Biochemist: A phenylalanine on one strand of this Pasteurellaceae helicase stands out, because several residues of our 73-residue minibinder gather around it.

The target sequence: MEIIFNELNDDGFIYQYADFYVNDVAYTISFTYAVEGSLDFDEVISRLTRGKHTYTVEFSLSEIFYDDHYQGELYSAPKNYHLTKSKYQNLKEVLFSLIFRHYQRYNPDCYFIVADRLSLQKMYRQMCNSPSEALRNFKAILGLGLNGECFLILTPNYKNYQE

The starting binder: KIPSRFLSFIFRILKLAFFTAVEKARNDDDDDDDSISEEEAKEIFQKALSKQPQIPPELVEELLNELLEEVFS

Predicted structure:
Amino acid sequence: MEIIFNELNDDGFIYQYADFYVNDVAYTISFTYAVEGSLDFDEVISRLTRGKHTYTVEFSLSEIFYDDHYQGELYSAPKNYHLTKSKYQNLKEVLFSLIFRHYQRYNPDCYFIVADRLSLQKMYRQMCNSPSEALRNFKAILGLGLNGECFLILTPNYKNYQE
Amino acid sequence: KIPSRFLSFIFRILKLAFFTAVEKARNDDDDDDDSISEEEAKEIFQKALSKQPQIPPELVEELLNELLEEVFS
């Protein structure tokens, strides 16, 4: 069954999102268009994303994503993805699939990912080191940012050299 | 009106930019004191903010206070 991403384009704020379930818990993944200059805080990240069609990727519990009044942790990471080992593996597989389907639809050059806690950083590292078959032609760059919390995923559309 | 979902993304990027520049400022200071002043931290925050879409001023103040508390706690 084809996944349909909901898209918003609100005066230059472009993002797509989709709901998914892992072990009966509802999550929402979102892909936010990275406007030019927004990733200039790090020299390596800036160089790799300059002039590239880039989306940032994040997910959260659907109840947090859809709560317009959620302000208690607006500037903090969404908390409490209480993850068992089996839920963790299922979550990784679903995230791989959603990233690949987004790539099929929107064809960006790369994805930028930030782990807002150590458990997510560990999960994203594992995903980068053991990608699904669908993402075998994608390249992962780990260890970006002050504490290795940033990740870049280069899609098959990524072209590193011009002239 | 910026959707609250997009505000969370903007704040995350702003926090990354702020702490990256704070760490760079600490490392570029050649003395043995790795501290930065509150004024330096505010200047770093304003520079990072200038690269983001306009945010309601009350939310900017709240975020700045949270970041300063984290740096100077």

How do the two fit together?

Structural biologist: That residue is the target's F13. The binder's first helix lies across the target's strands, with F6 against F13, R12 paired with acidic E58 and D116, and L16 and A17 against F41. Its third helix meets the target's Y75. Every structure here is modelled, and each verdict on binding is a prediction from that model, not a measurement.

Biochemist: We'll compare each binder mutant with the best design so far, the reference. What about A17T in the first helix, with E66D in the third?

Structural biologist: Computed binding goes down. A17 rested on the target's F41, and E66 on its Y75. Threonine adds a branch and aspartate shortens the reach, but the mutant cannot be placed reliably, so its contacts and the swap responsible are unknown.

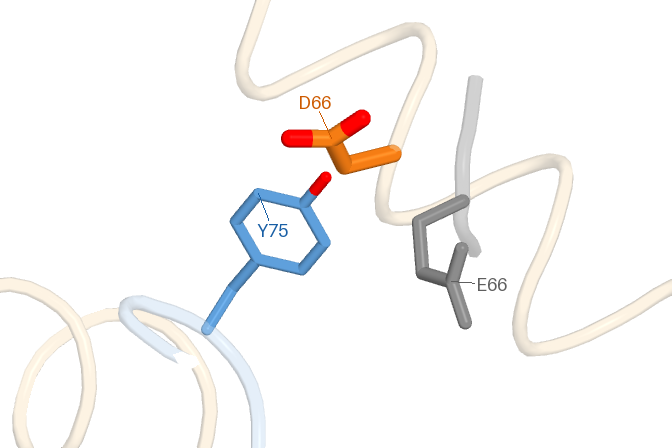
E66D near the target's Y75, with the mutant laid onto the earlier pose, the old side chain gray, the new one orange and target residues blue. In every panel, a dashed line is a polar contact in that particular model; only those that persist from model to model count as bonds in the text.

Biochemist: And R12K, in the first helix?

Structural biologist: The prediction is essentially unchanged. Lysine keeps arginine's salt bridges to the target's E58 and D116, though packing on V114 goes, as does the hydrogen bond from binder K15 to the target's Y75 backbone. Either positive side chain seems to suit this acidic patch. The reference stays.

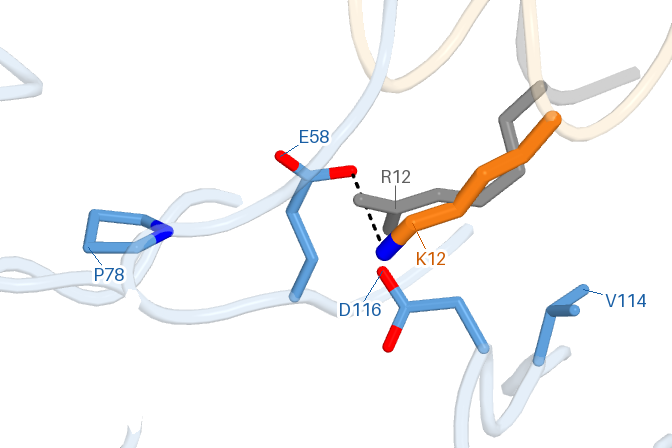
R12K with the target's E58, V114 and D116.

Biochemist: What does L7F do, earlier in that helix?

Structural biologist: It is predicted to improve binding. Leucine only grazed the target's L74, whereas phenylalanine lies against its F13. Binder F6 trades the target's T32 for L8 and Y17, and binder F9 reaches F112, although K15 loses its hydrogen bond. The added aromatic packing plausibly settles the helix better. This becomes the reference.

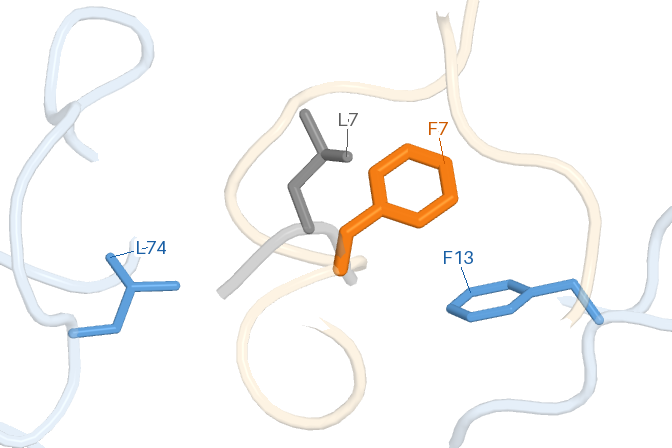
L7F with the target's F13 and L74.

Biochemist: How about I2S in the opening loop, with R5W in the first helix?

Structural biologist: That pair comes out behind in the prediction. In the current reference, I2 touches the target's L8, while R5 lies against F65 and Y66 and pairs with D68. Serine makes no lasting contact. Tryptophan finds the target's I64, F65 and Y70, including backbone hydrogen bonds, but cannot form the salt bridge. Either loss could matter.

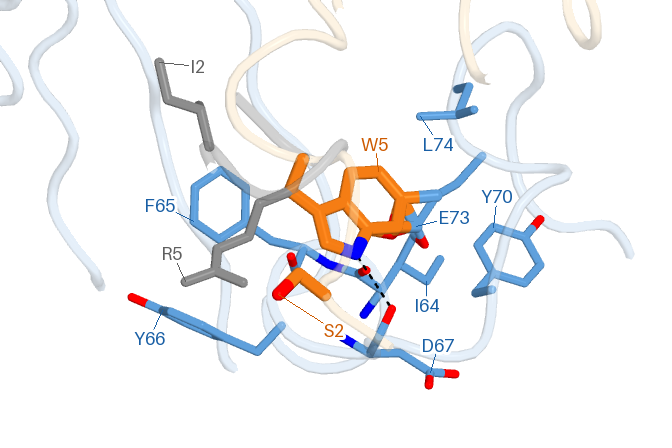
R5W and I2S, with target residues including I64, F65, Y66 and Y70.

Biochemist: R12W with A17I, both in the first helix?

Structural biologist: A large predicted loss. R12 had a salt bridge to the target's D116, and A17 sat against F41. The mutant has no trustworthy pose, so I can only infer that removing the charge, crowding F41, or both, upsets the fit.

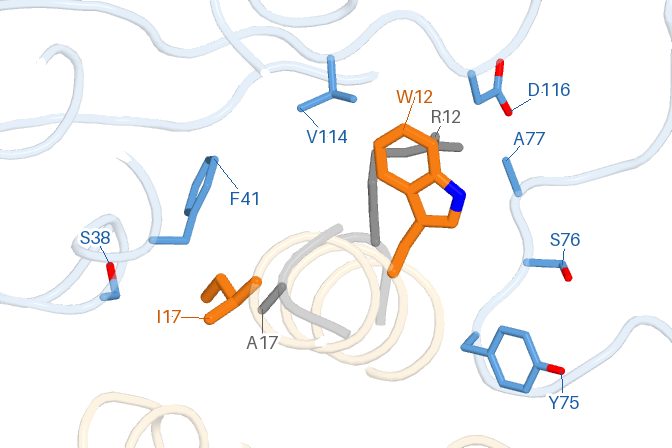
R12W and A17I, with target residues including F41, V114 and D116.

Biochemist: What happens with I10Q and R12K along the same helix?

Structural biologist: Computed binding goes up. Isoleucine packed against the target's F13, while glutamine just brushes F13 and T32. K12 pairs with both E58 and D116, where this reference's arginine held only D116. In the binder's middle loop, Q54 now reaches F13 and hydrogen-bonds to the target's G12 backbone, while Q52 and P53 lose some packing. R12K alone was neutral earlier, which hints at a role for I10Q without isolating it. Both carry forward.

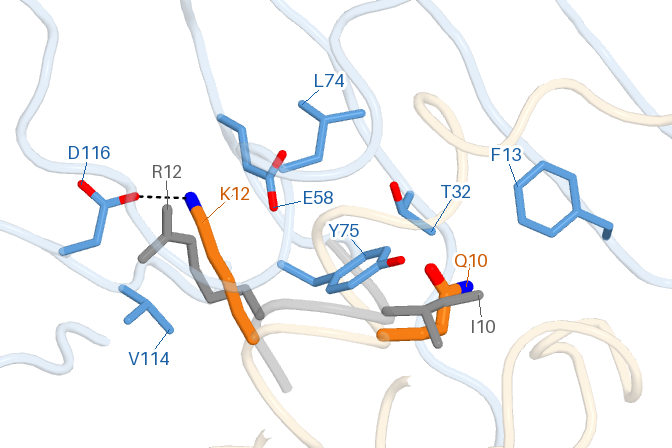
R12K and I10Q, with target residues including F13, T32, E58 and D116.

Biochemist: And F9A in the first helix, with Q54H in the middle loop?

Structural biologist: This mutant comes out ahead in the prediction. Alanine gives up the target's A34 and L39 but keeps T32, T56 and the backbone hydrogen bond to E58. Histidine retains glutamine's hold on the G12 backbone and F13, and adds packing on G12. Binder K51 and P53 also gain contact with the target's D40 and V35. Perhaps less bulk lets the helix and loop seat better, but the credit cannot be divided. The reference takes both swaps.

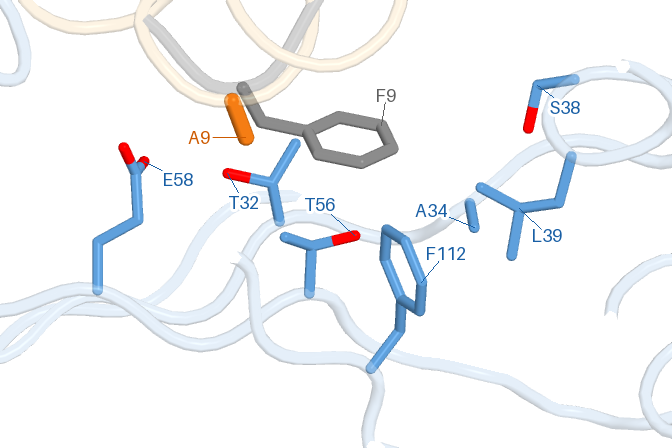
F9A, with target residues including T32, A34, L39, T56 and E58.

Biochemist: F11L in the first helix, plus V71A in the third?

Structural biologist: Computed binding holds about level, so the reference stands. Leucine loses the ring's contacts with the target's L74 and Y75, and position 71 has no persistent contact either way. That ring's packing appears dispensable.

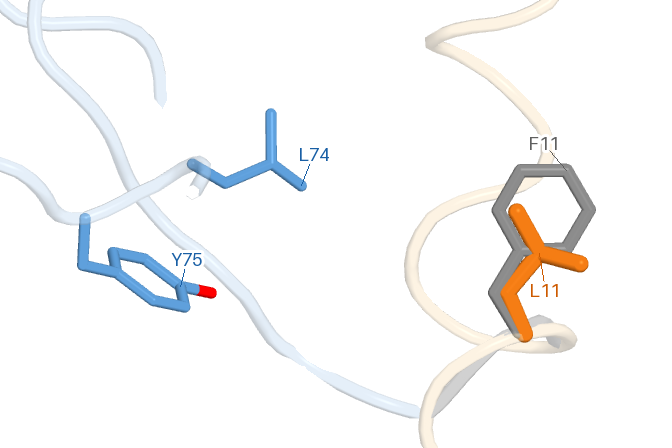
F11L with the target's L74 and Y75.

Biochemist: What about L16F, further along the first helix?

Structural biologist: It is predicted to impair binding. Leucine fits against the target's F41, V114 and E149. Phenylalanine keeps F41 and E149 but exchanges V114 for G145 and C150, while binder K12 and K51 lose packing on E58 and D40. The rigid ring may fit this hydrophobic spot less well and nudge the binder aside.

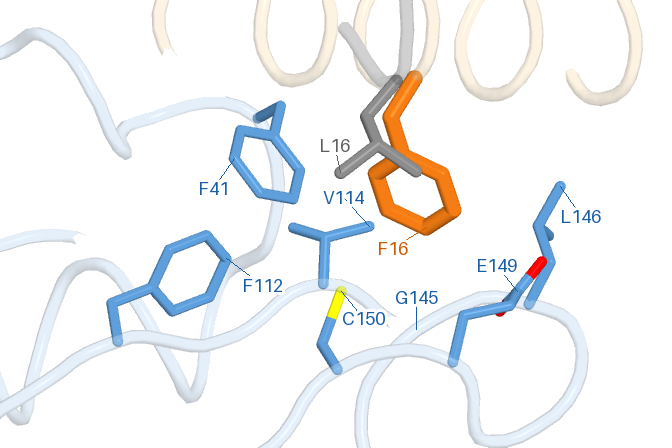
L16F, with target residues including F41, V114, G145, E149 and C150.

Biochemist: And Q52W in the middle loop?

Structural biologist: Computed binding goes down sharply. Glutamine hydrogen-bonds to the backbone of the target's S38, whereas tryptophan merely leans on that residue. Some new contacts appear, but binder A9, K12 and K51 lose packing on T32, E58 and D40. I infer that a slim polar side chain positions this loop better than a bulky ring.

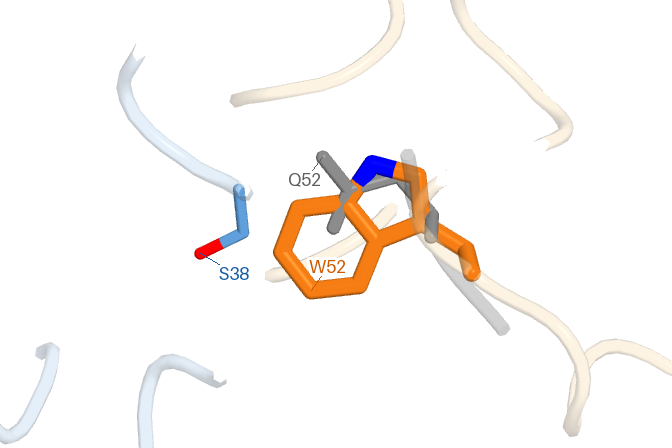
Q52W with the target's S38.

Biochemist: How do F6P and S8G fare, early in the first helix?

Structural biologist: They bring a predicted loss. F6 spans the target's L8, F13, Y15, Y17 and F65, and proline keeps only F13 and Y15. Glycine lacks the hydroxyl for serine's hydrogen bond to the target's E58. Binder K1 and P3 gain contacts as I2 and R5 lose some. Both new residues also tend to weaken helices, so either could be responsible.

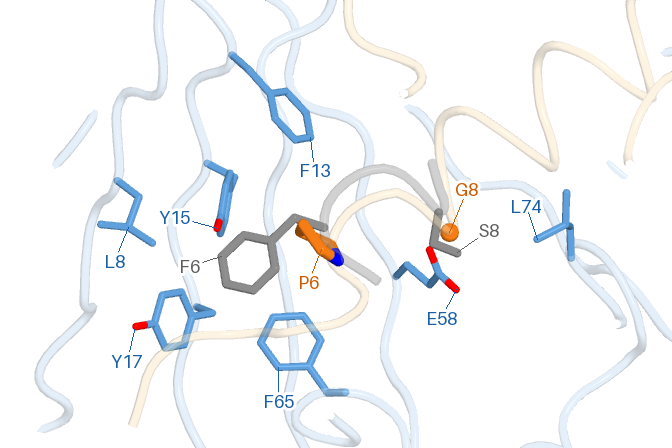
F6P and S8G, with target residues including L8, F13, Y15, Y17, E58 and F65.

Biochemist: A17F in the first helix, with H54Y in the middle loop?

Structural biologist: The mutant falls behind in the prediction. Phenylalanine extends beyond alanine's partner, the target's F41, to S38 and D40. Tyrosine keeps histidine's contacts and adds the target's D11 backbone and V35. Yet binder K51 loses its salt bridge to D40, possibly displaced by the ring at 17, though neither swap is seen alone.

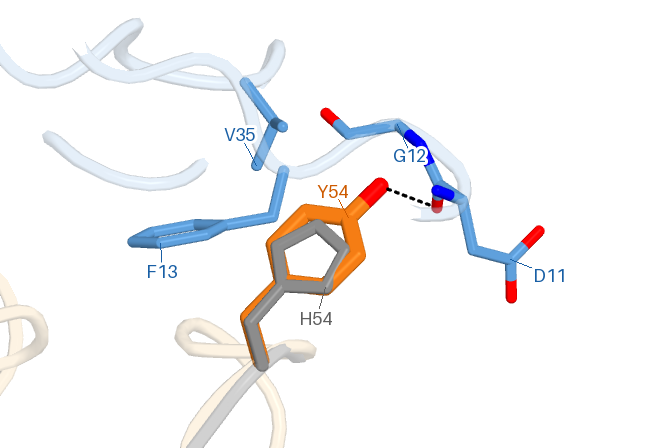
H54Y with the target's D11, G12, F13 and V35.

Biochemist: What does L64K do in the third helix?

Structural biologist: Predicted binding hardly moves. Neither leucine nor lysine stays in contact with the target, which probably explains why the charge is tolerated. The reference is unchanged.

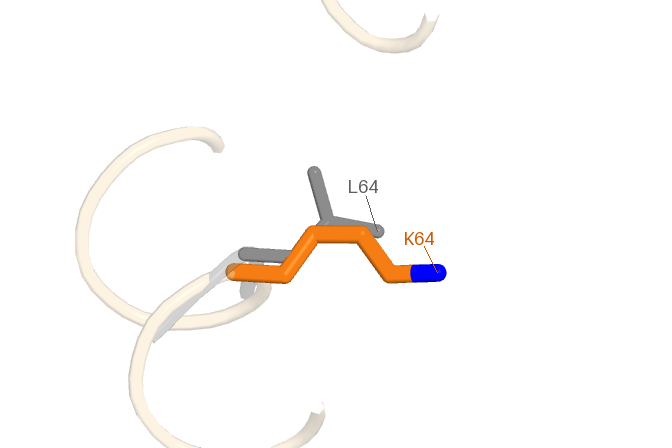
L64K, with no target residue near enough to draw.

Biochemist: Q10A in the first helix, together with K51Q in the second?

Structural biologist: There is no clear predicted gain or loss, and neither is kept. Q10 only skimmed the target's F13, and alanine withdraws. Glutamine at 51 replaces the salt bridge to the target's D40 with faint contacts around it. That bridge seems optional, so its loss may not explain the A17F and H54Y result.

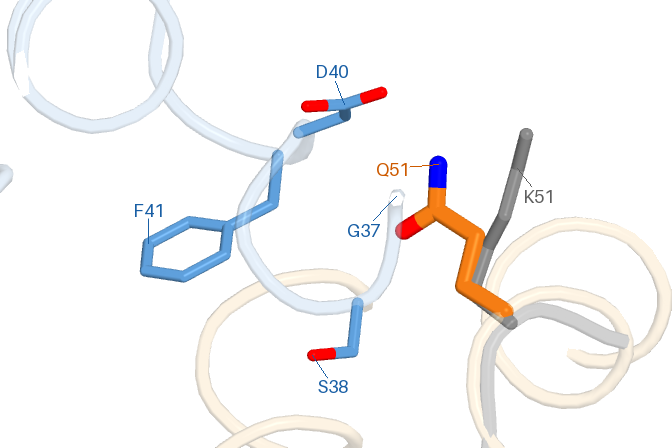
K51Q with the target's G37, S38, D40 and F41.

Biochemist: And T20F in the first helix, with P53Y in the middle loop?

Structural biologist: Together they are predicted to impair binding. Threonine was in light contact with the target's F41 and L146, and phenylalanine packs against both, plus D42 and G145. Tyrosine leaves proline's partner V35 for the target's G12, F13 and the backbone of D10 and D11. Meanwhile, binder F11, K12 and H54 lose packing. The extra bulk, or a loop deprived of proline's stiffness, may disturb the existing fit.

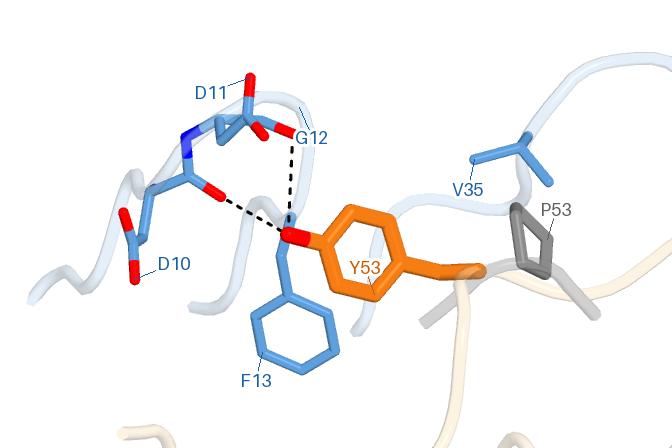
P53Y with the target's D10, D11, G12, F13 and V35.

Biochemist: F7Y and Q10P, both in the first helix?

Structural biologist: They come out roughly even in the prediction, leaving the reference in place. Tyrosine meets the target's F13 as phenylalanine did, so either ring seems to serve. Proline, like glutamine, is only on the fringe of F13. It could strain the helix, but no computed penalty shows.

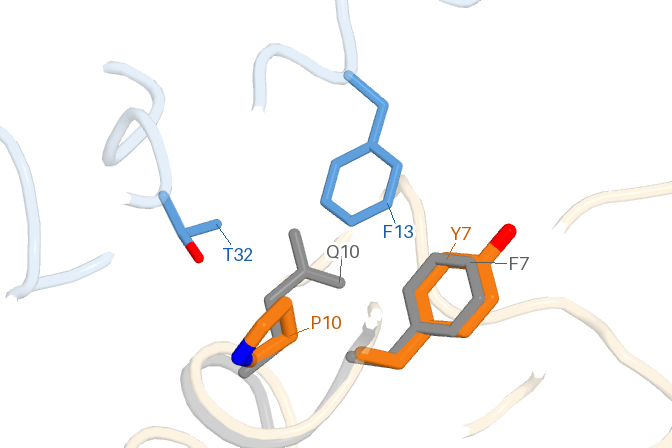
F7Y and Q10P with the target's F13 and T32.

Biochemist: What about F11V in the first helix, with E66R in the third?

Structural biologist: Computed binding stays much the same, and the reference remains. Valine loses the target's Y75 and scarcely reaches L74, while arginine lies against Y75, which glutamate only grazed. Arginine might compensate, but the earlier F11L mutant tolerated losing that ring without it.

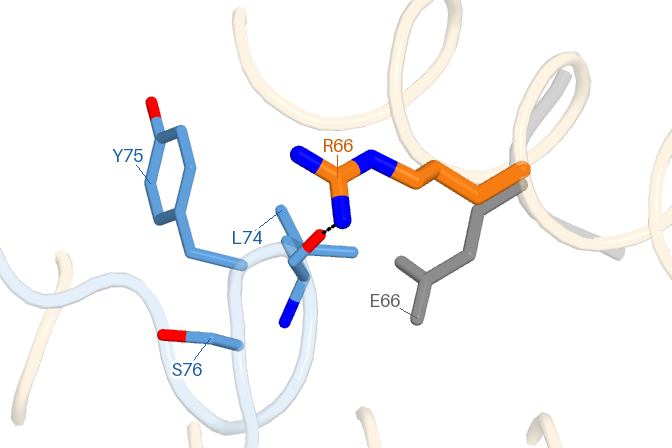
E66R with the target's L74, Y75 and S76.

Biochemist: And P3R in the opening loop, with R5I in the first helix?

Structural biologist: The prediction shows little difference, so these are not kept. Position 3 stays clear of the target. Isoleucine retains the target's F65 but drops arginine's backbone hydrogen bond, Y66 contact and salt bridge to D68. Losing that bridge therefore seems an insufficient explanation for the I2S and R5W result.

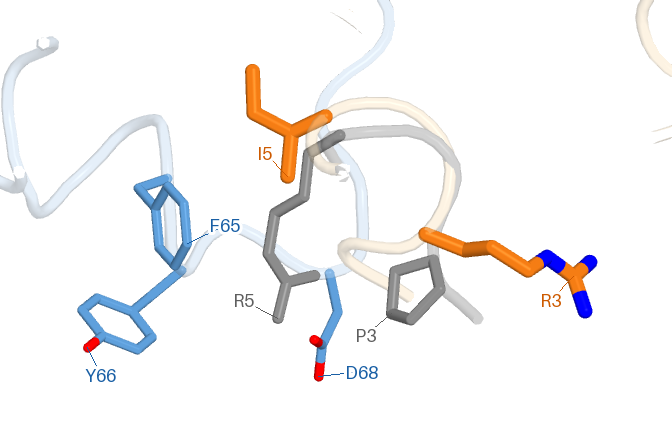
R5I and P3R with the target's F65, Y66 and D68.

Biochemist: Which design comes out best overall?

Structural biologist: The one carrying L7F, F9A, I10Q, R12K and Q54H. Its predicted binding is far better than the start's, and its interface is modelled with confidence.

Its sequence: KIPSRFFSAQFKILKLAFFTAVEKARNDDDDDDDSISEEEAKEIFQKALSKQPHIPPELVEELLNELLEEVFS

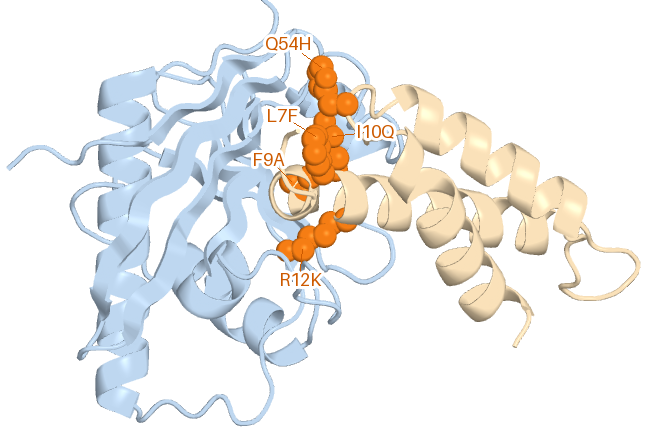
The final complex, with the target pale blue, the binder pale orange and side chains that differ from the start as orange spheres.

Biochemist: So what does this target want from a binder?

Structural biologist: The predictions favor aromatic rings at binder positions 6 and 7 around the target's F13, and a positive side chain at 12 between E58 and D116. They favor leucine over phenylalanine at 16, which joins binder I13 and A17 against the target's F41. In the middle loop, glutamine at 52 and histidine at 54 supply hydrogen bonds to the target's backbone, with proline between them. Serine at 8 and alanine at 9 fit beside the target's E58, though neither is varied alone.

Binder positions 3, 10, 11, 51, 64 and 71 look tolerant. Avoid tryptophan at 52, and be wary of enlarging 17 or putting proline and glycine at 6 and 8, although those warnings come from paired swaps. Larger rings often reach more of this target while computed binding falls, so the predictions favor side chains that fit without displacing their neighbours.